# Binder notebook: a minibinder for a DUF45 domain-containing protein

Target: a DUF45 domain-containing protein from Bacteria, possibly one domain of it, with the sequence MGITKEIFSPYFNAIEKKIIYSALEEAADHIRNFYCFSPREWFNYCYHLSTAEERPPLSPINKKAFAEVQKYLPNLEKKSAYPLERYQIFLFDPNILQALRTQSDLEFYPFMLYILTHELLHVARFCQNLHPFECDNESLQKEETKINLLTQQVLKIKKSNTLNRLISLYNWTNPCPRPSLFYPAE

Starting minibinder, 64 residues, and the first incumbent: MATYVVRYRDKDGNIVTALVKDIPRYDSDDDDDRNIYIIEQLTERLPDGSILIDAIKYEDRYSF

Computed backbone of the complex, before any changes:
């Protein structure tokens, strides 16, 4: 009666985490260069990356997204030299890993580079007061359109199976999206 | 009104995670004033003897 099923880990392993942090540093470098941040390390204090295992308890899990940005508020005694507001980038490991398993042309590093650049552009615009974190739905839609275009510009996406796969993956998760909208639905 | 996922240290030293709802929004150009207000509002909702560690403002509209 017993059936042994092989279960894929829902979480990134150590090798995958190394690759993710390399992609994070590259994404951050592109953004620092794009906005000419000075001093360079200023942007590093705007964000923190968390994997699925690192999410606080009670945090909602989005079964359709690869990542999200939330506003972080530490109880502040050490704020004088660095920005007080921080943004958490939460990765949804199971959704990312499932996309990689089901999409044969999707490569891990370019995929993570795109995801992280997209989320870091949100952070960069929040930290520069170019777009408020709290906004109405119309403003949000316009901002998402801009972020999608900026992501492609910042990465200077060239002939790449990765771009074609990201567009296809986006359409798979949202059968009716406009090409300028770049986030999963459903 | 806004919702936060908070961490606090209770009077016994345990770290607890809780969901805190219905925090009034604070409209200010000064980030320090806004953060101080929010920290004070969250702290008032904690059990006696608790110390707020941090909070995450929940917003489900910035996902990819």
């Amino acid at each position: 009666m017993g059936i042994t099923k092989e279960i894929f880990s829902p979480y990134f392993n150590a090798i995958e985490k190394k690759i993710i942090y390399s992609a994070l540093e590259e994404a951050a470098d592109h953004i620092r260069n794009f906005y000419c941040f000075s001093p360079r390390e200023w942007f590093n204090y705007c964000y923190h990356l968390s994997t699925a295992e690192e999410r606080p308890p009670l945090s909602p899990i989005n079964k359709k997204a690869f990542a999200e940005v939330q506003k972080y508020l530490p109880n502040l005694e050490k704020k004088s030299a660095y920005p007080l507001e921080r943004y958490q980038i939460f990765l949804f490991d199971p959704n990312i890993l499932q996309a990689l398993r089901t999409q044969s042309d999707l490569e891990f590093y370019p995929f993570m580079l795109y995801i992280l650049t997209h989320e870091l552009l949100h952070v960069a615009r929040f930290c520069q007061n170019l777009h408020p974190f709290e906004c109405d739905n119309e403003s949000l839609q316009k901002e998402e359109t801009k972020i999608n275009l900026l992501t492609q510009q910042v990465l200077k996406i060239k002939k790449s199976n990765t771009l074609n796969r990201l567009i296809s993956l986006y359409n798979w998760t949202n059968p009716c999206p406009r090409p300028s909208l770049f986030y999963p639905a459903e | 009104m806004a919702t936060y996922v908070v961490r606090y240290r209770d009077k016994d030293g345990n770290i607890v995670t809780a969901l805190v709802k219905d925090i009034p929004r604070y409209d200010s150009d000064d980030d320090d004033d806004r953060n101080i207000y929010i920290i004070e509002q969250l702290t008032e909702r904690l059990p006696d003897g608790s110390i707020l560690i941090d909070a995450i403002k929940y917003e489900d509209r910035y996902s990819f």

Every structure and every binding outcome below is computed, not measured, and any of them may be mistaken.

## The central strand and the chain end

The first variant makes one change, A55->F. A55 sits in the binder's third strand, where its backbone pairs with the backbone of the target's L73. The variant is far less likely to bind, by the model, and the incumbent stays. No trustworthy placement of F55 comes out. Phenylalanine is much larger than alanine, so crowding beside L73 is a plausible cause.

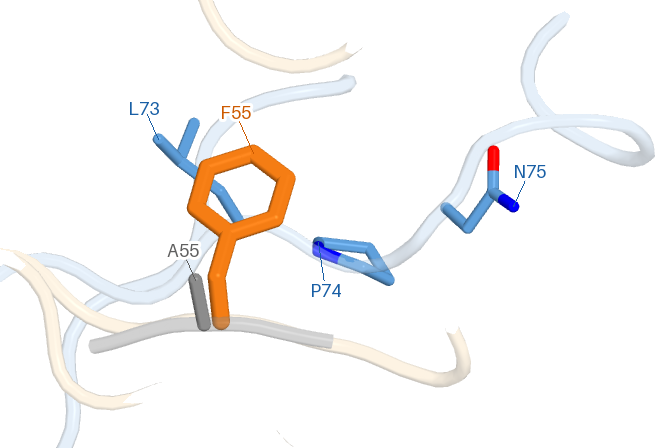
Close-up of A55->F laid onto the earlier design's pose, old side chain gray, new one orange, and target residues L73, P74 and N75 blue. Here and below, any dashes link polar atoms that lie close in one sampled model; only those that persist from model to model count as bonds in the text.

The next variant combines N35->R, I53->K, A55->Q and R61->L. In the incumbent, N35 on the helix rests against the target's L73, and the backbones of I53 and A55 pair with target N75 and L73. R61, in the loop before the last strand, hydrogen-bonds through its side chain to the backbone of target C135 and D136 and lies against L140. Predicted binding is greatly reduced, so the incumbent stays. The model cannot settle on a pose. Leucine at 61 has no polar group to replace arginine's hydrogen bonds, which may contribute, but the four changes are not separated.

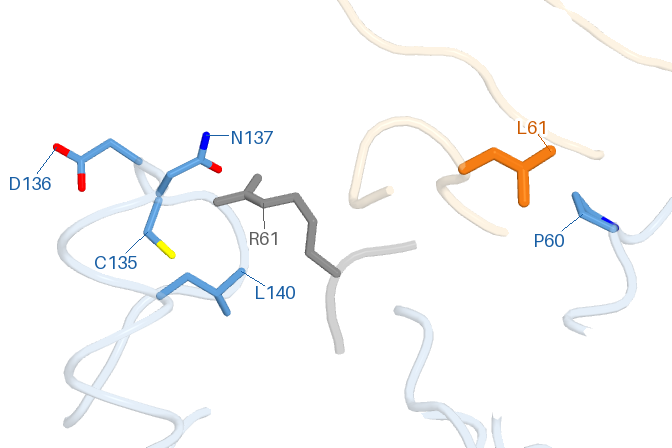
Close-up of R61->L laid onto the earlier design's pose, with target residues P60, C135, D136, N137 and L140.

A third variant pairs L19->F, in the second strand, with F64->E, at the very end of the chain. L19 is only marginally in contact with the target's L58. F64 is well buried by comparison: its ring lies against target F66, Y114, I115 and H118, while its backbone bonds to F66, A67 and E119. The pair is predicted to be severely harmful, and the incumbent stays. Neither new residue can be placed reliably. A negative charge suits those largely nonpolar and aromatic neighbours poorly, and E119 is negative too, so F64->E is a likely contributor.

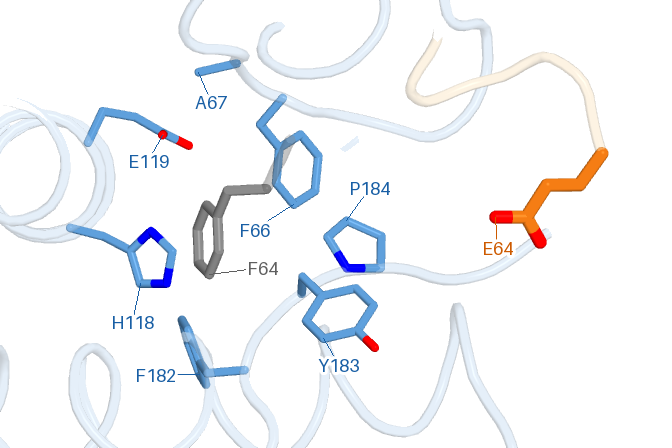
Close-up of F64->E laid onto the earlier design's pose, with target residues F66, A67, H118, E119, F182, Y183 and P184.

Next come D60->E and Y62->S. D60, in the loop, only grazes target Q70. Y62, in the last strand, pairs its backbone with target V69, sets its ring against H122, F126, F133 and L140, and hydrogen-bonds through its side chain to the backbone of P132 and F133. This variant falls far behind in the prediction; the incumbent stays. The interface is no longer resolved with any confidence. Serine is small and has no ring to fill the space among those target residues, which probably matters.

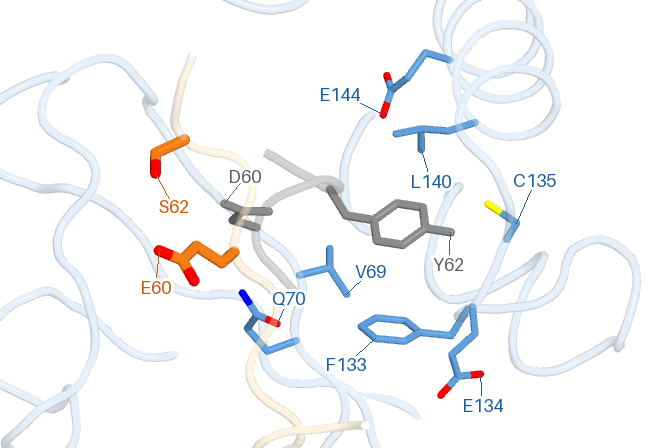
Close-up of Y62->S and D60->E laid onto the earlier design's pose, with target residues V69, Q70, F133, E134, C135, L140 and E144.

Four changes follow: R34->Q, R61->W, S63->I and F64->L. R34 on the helix sits near the target's K71, positive beside positive. R61 and F64 make the contacts already described, and S63 touches target E68. The variant is predicted to diminish binding badly, and the incumbent stays. With no dependable pose, the blame cannot be divided, although tryptophan at 61 gives up arginine's positive charge and leucine at 64 gives up the aromatic ring.

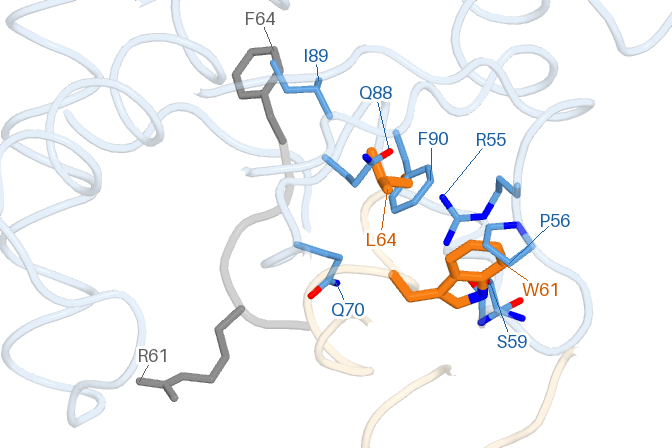
Close-up of F64->L and R61->W laid onto the earlier design's pose, with target residues R55, P56, S59, P60, Q70, Q88, I89 and F90.

## The helix and the loop by E134

A single change, I36->R, falls on the binder's helix at a position with no steady contact to the target. The variant is more likely to bind, by the model, and becomes the incumbent, carrying R36 forward. R36 still touches nothing on the target. Elsewhere, L19 now rests on target L58 and D60 on F133, while E59 loses its contacts with Q70 and F133. These mixed shifts do not explain the gain.

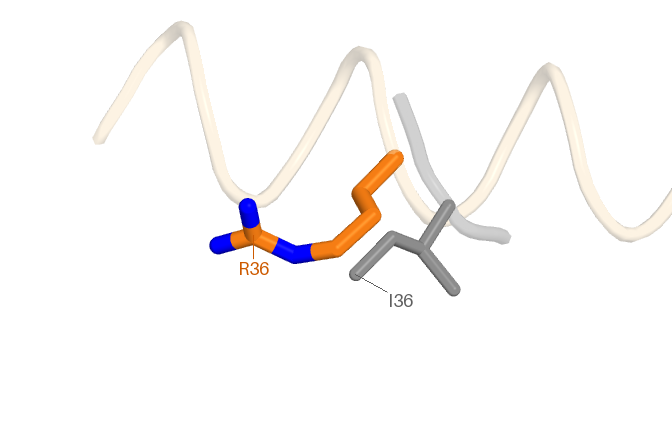
Close-up of I36->R, where no target residue is close enough to be drawn.

On that background, A18->E and D60->E are tried together. A18, in the second strand, barely reaches target L58. D60 now lies against target F133 and E134, with its negative charge close to that of E134. Predicted binding drops steeply, and the incumbent stays. The pose becomes unreliable. Glutamate at 60 keeps the like charge near E134, but that alone does not account for so large a fall.

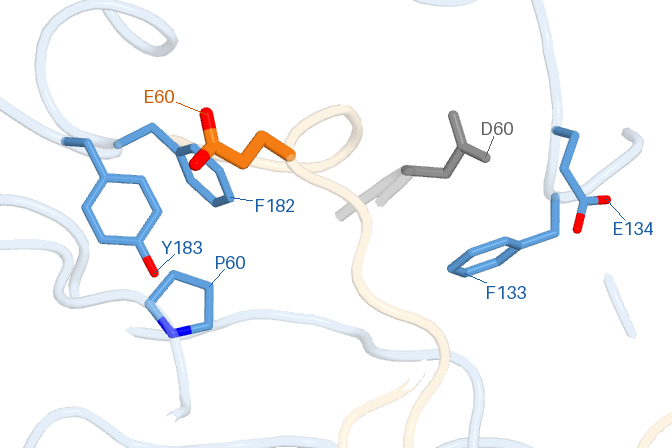
Close-up of D60->E laid onto the earlier design's pose, with target residues P60, F133, E134, F182 and Y183.

The following variant carries L42->V, K57->Q, D60->E and Y62->R. L42, on the helix, grazes target L73. K57, in the third strand, pairs its backbone with K71 and forms a salt bridge with E134. D60 and Y62 are as before. The set comes out far behind in the prediction, leaving the incumbent in place. The whole binder shifts: R62 loses the tyrosine's contacts and touches target C176 instead, while Q57 keeps the backbone pairing and hydrogen-bonds to E134. A charged side chain is probably a poor substitute for the tyrosine ring, though the other changes may share the cost.

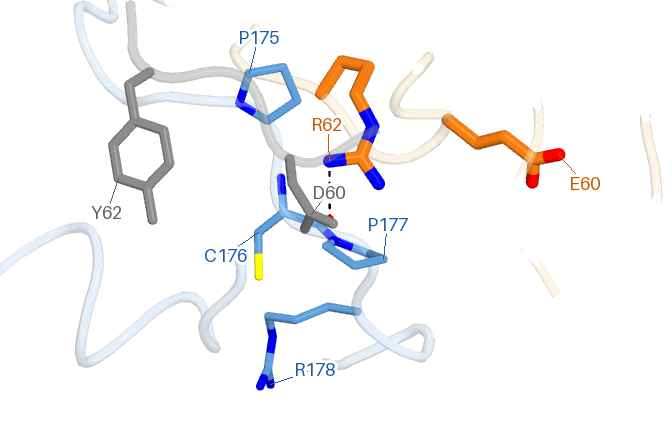
Close-up of Y62->R and D60->E, with the old binder laid onto the new pose and target residues P175, C176, P177 and R178.

## The first strands and the edges of the site

Here A18->M, I39->F, S63->Y and F64->L arrive together. I39, on the helix, packs against target L76, and S63 hydrogen-bonds to E68. F64 keeps its earlier neighbours and also meets W172. The combination is predicted to be strongly harmful, so the incumbent holds. None of the four new residues has a confident position. Three grow larger while F64 loses its ring; either could matter, and the variant cannot tell them apart.

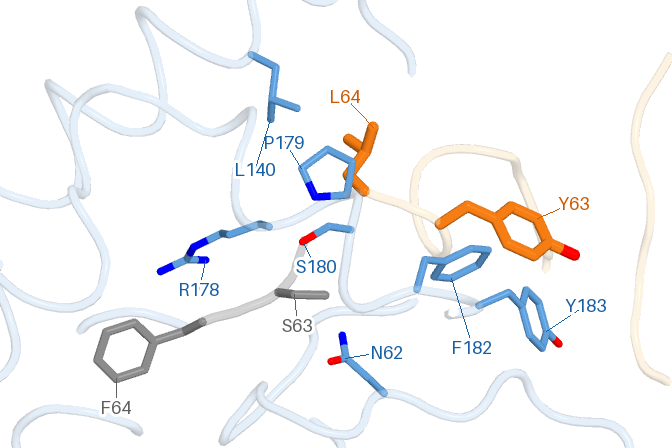
Close-up of F64->L and S63->Y laid onto the earlier design's pose, with target residues N62, L140, R178, P179, S180, F182 and Y183.

L19->I is then tested alone. L19 rests on the target's L58. The variant is less likely to bind, by the model, and the incumbent stays. I19 still touches L58, and R61 regains its contacts with C135 and L140, but T17 loses P57 and D60 loses F133. The two side chains are similarly nonpolar, so the contacts offer only a partial explanation.

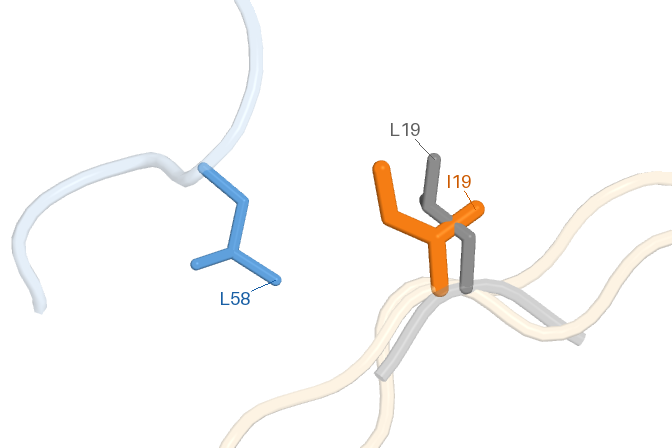
Close-up of L19->I, with target residue L58.

Now V5->E, in the first strand, joins D60->Q in the loop. V5 has only marginal contact with target P56, L58 and S59; D60 still holds its negative charge near E134. Predicted binding is improved, and both changes pass to the new incumbent. E5 forms a salt bridge with target R55 and touches L58. Q60 keeps its contacts with F133 and E134 without the like charge. Both effects fit simple electrostatics, but the gain belongs to the pair.

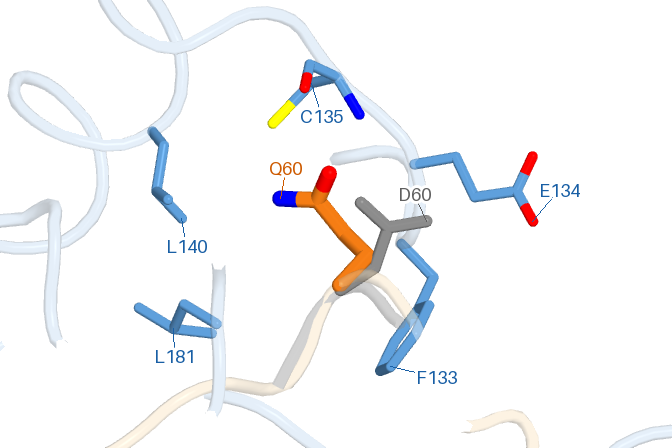
Close-up of D60->Q, with target residues F133, E134, C135, L140 and L181.

## The helix facing E85

This variant combines E5->D, D31->R, L52->M and F64->M. E5 bridges to target R55. D31, on the helix, sits near E85, negative beside negative. The backbone of L52 bonds to target N75, and F64 holds its aromatic surroundings. The variant comes out behind in the prediction, and the incumbent stays. D5 keeps its salt bridge, M52 keeps its bond, and R31 gains a salt bridge with E85 and a hydrogen bond to N129. M64, however, loses contact with F66. The missing ring may outweigh the new charge pairing, though this remains a guess.

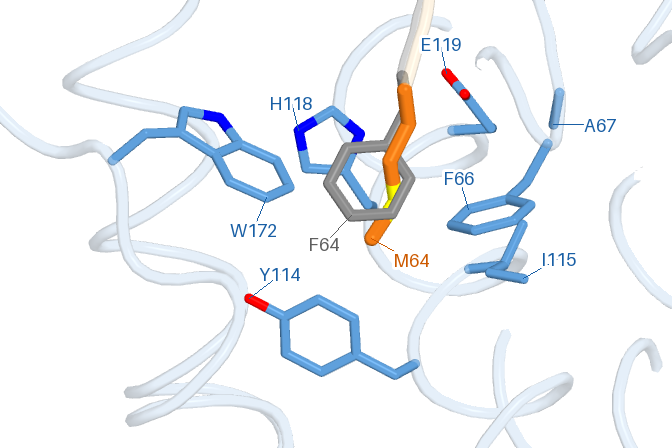
Close-up of F64->M, with target residues F66, A67, Y114, I115, H118, E119 and W172.

D31->E is tried by itself at the same helix position, still near target E85. It is predicted to be harmful, and the incumbent stays. E31 actually gains salt bridges with target K71 and R86, and F64 picks up W172. The contacts look better, not worse, so they leave the result unexplained.

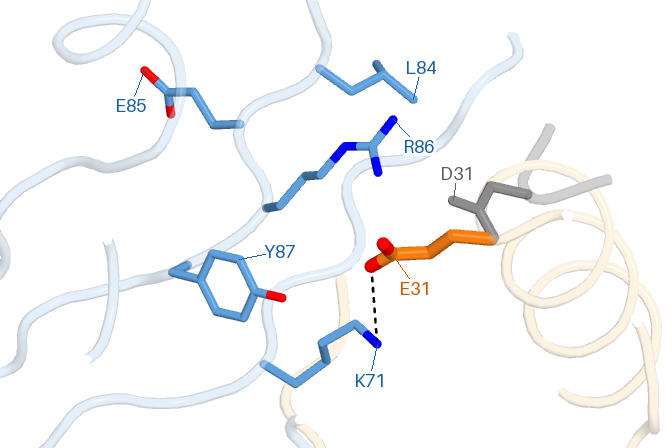
Close-up of D31->E, with target residues K71, L84, E85, R86 and Y87.

The next four changes are I38->L, I56->Q, R61->F and Y62->F. I38 lies on target L73 and I56 on Q70; R61 now forms a salt bridge with E68, and Y62 has its usual contacts. By the model, this variant is far less likely to bind, and the incumbent stays. Its pose cannot be trusted. Phenylalanine at 61 cannot pair with E68, and at 62 it lacks the hydroxyl needed to hydrogen-bond to the target's backbone; both losses may count.

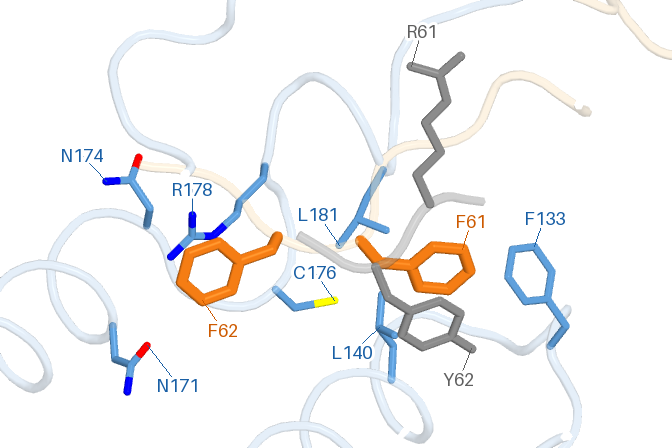
Close-up of Y62->F and R61->F laid onto the earlier design's pose, with target residues F133, L140, N171, N174, C176, R178 and L181.

## From S59 to the aromatic end

L19->I returns, now with E40->D, K57->F and Y58->L. L19 rests on target L58, and E40 on the helix has no steady contact. K57 bridges to E134 beside its backbone pairing with K71, and Y58 barely meets S59. The variant is predicted to boost binding, and all four changes enter the incumbent. F57 gives up the salt bridge but spreads over K71, F133 and E134. L58 settles on S59, and E5 gains hydrogen bonds to target L58 and S59. Broader contact from the aromatic F57 may help, but no single change can claim the gain.

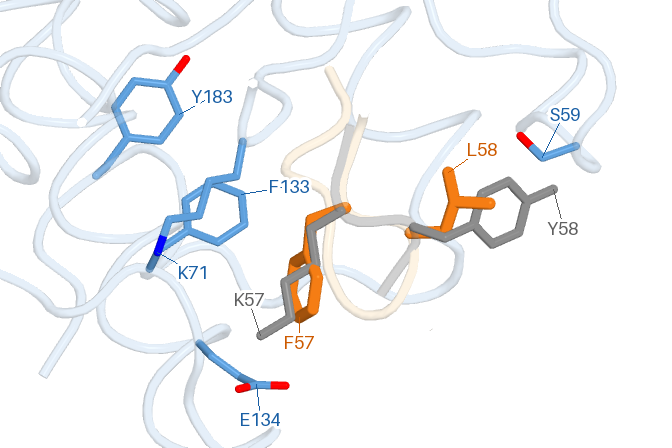
Close-up of K57->F and Y58->L, with target residues S59, K71, F133, E134 and Y183.

Y4->Q, A18->D, I53->R and F64->W are introduced next. Y4 only brushes target L73 and A18 only L58. I53 pairs its backbone with N75, and F64 has added Y170 to its neighbours. Predicted binding is much reduced, so the incumbent stays. No confident arrangement emerges. Tryptophan is aromatic but larger than phenylalanine, so it may not fit at 64; the two new charges are equally open to suspicion.

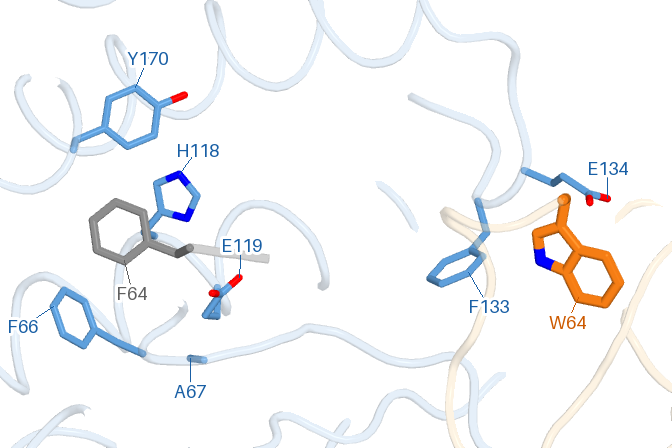
Close-up of F64->W laid onto the earlier design's pose, with target residues F66, A67, H118, E119, F133, E134 and Y170.

Another variant joins Q60->E with Y62->K. Q60 touches target F133 and E134 and hydrogen-bonds to the backbone of C135, while Y62 keeps its ring among H122, F126, F133 and L140. The pair is predicted to be very harmful; the incumbent stays. The binder moves, E60 has no steady contact, K62 touches only P177, and E5 loses its bonds to L58 and S59. Losing the ring at 62 and restoring a negative charge near E134 are both reasonable suspects.

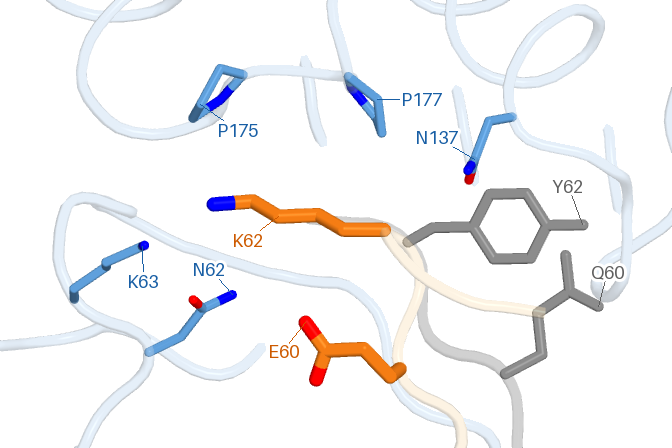
Close-up of Y62->K and Q60->E, with the old binder laid onto the new pose and target residues N62, K63, N137, P175 and P177.

A55->L and F64->V are then combined. A55 contributes its backbone pairing with L73, and F64 its ring against F66, Y114, I115, H118 and Y170. The variant is less likely to bind, by the model, and the incumbent stays. L55 keeps the pairing and adds contact with L73 and L76, but V64 retains only H118 from that group, adding A67 and E119. Valine's smaller, nonaromatic side chain probably costs more there than leucine gains.

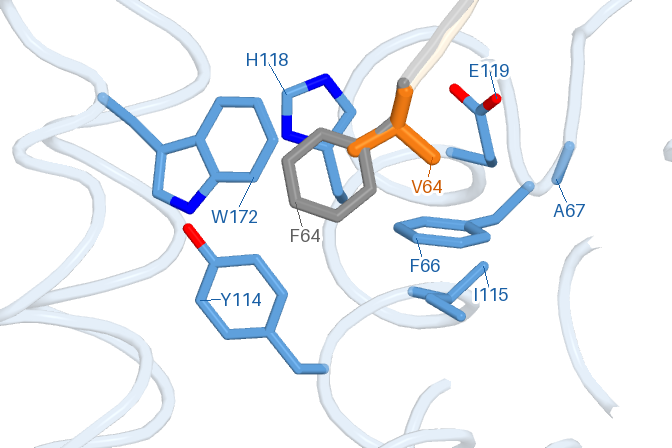
Close-up of F64->V, with target residues F66, A67, Y114, I115, H118, E119 and W172.

The incumbent at this point is the overall best. It carries V5->E, L19->I, I36->R, E40->D, K57->F, Y58->L and D60->Q, and is predicted to bind far better than the start, with a confident modelled interface: MATYEVRYRDKDGNIVTAIVKDIPRYDSDDDDDRNRYIIDQLTERLPDGSILIDAIFLEQRYSF

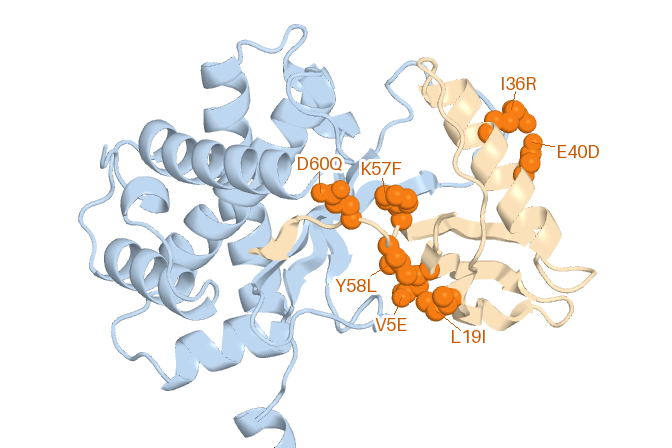
The whole final complex, target pale blue and binder pale orange, with the side chains that differ from the start as orange spheres.

## What this target wants from a binder

The predictions favor two aromatic anchors near the binder's chain end. Position 62 wants tyrosine, with its ring among target H122, F126, F133 and L140 and a polar group to reach the backbone of F133. Serine, arginine, lysine and phenylalanine appear there only in variants that fall far behind. Position 64 wants phenylalanine beside F66, Y114, I115, H118 and Y170; glutamate, leucine, methionine, tryptophan and valine all appear in losing variants. None of these replacements is tested alone, so the pattern is suggestive.

The third strand pairs with target K71, L73 and N75. Alanine is favored at 55, and phenylalanine there is strongly disfavored even by itself. Isoleucine at 53 is the safer choice, since lysine and arginine occur only in failing groups. Position 57 accepts lysine or, in the best design, phenylalanine.

Around the rim, charge is worth matching. Arginine at 61 can pair with E68, and glutamate at 5 can reach R55 or S59. At 60, neutral glutamine belongs to an improved pair, whereas glutamate appears only in losing groups, so extra negative charge near E134 is best avoided. Charge matching is no guarantee, though: D31->E gains salt bridges and still loses ground. Nor is contact the whole story, since I36->R helps without touching the target, and L19->I loses alone yet belongs to a later gain.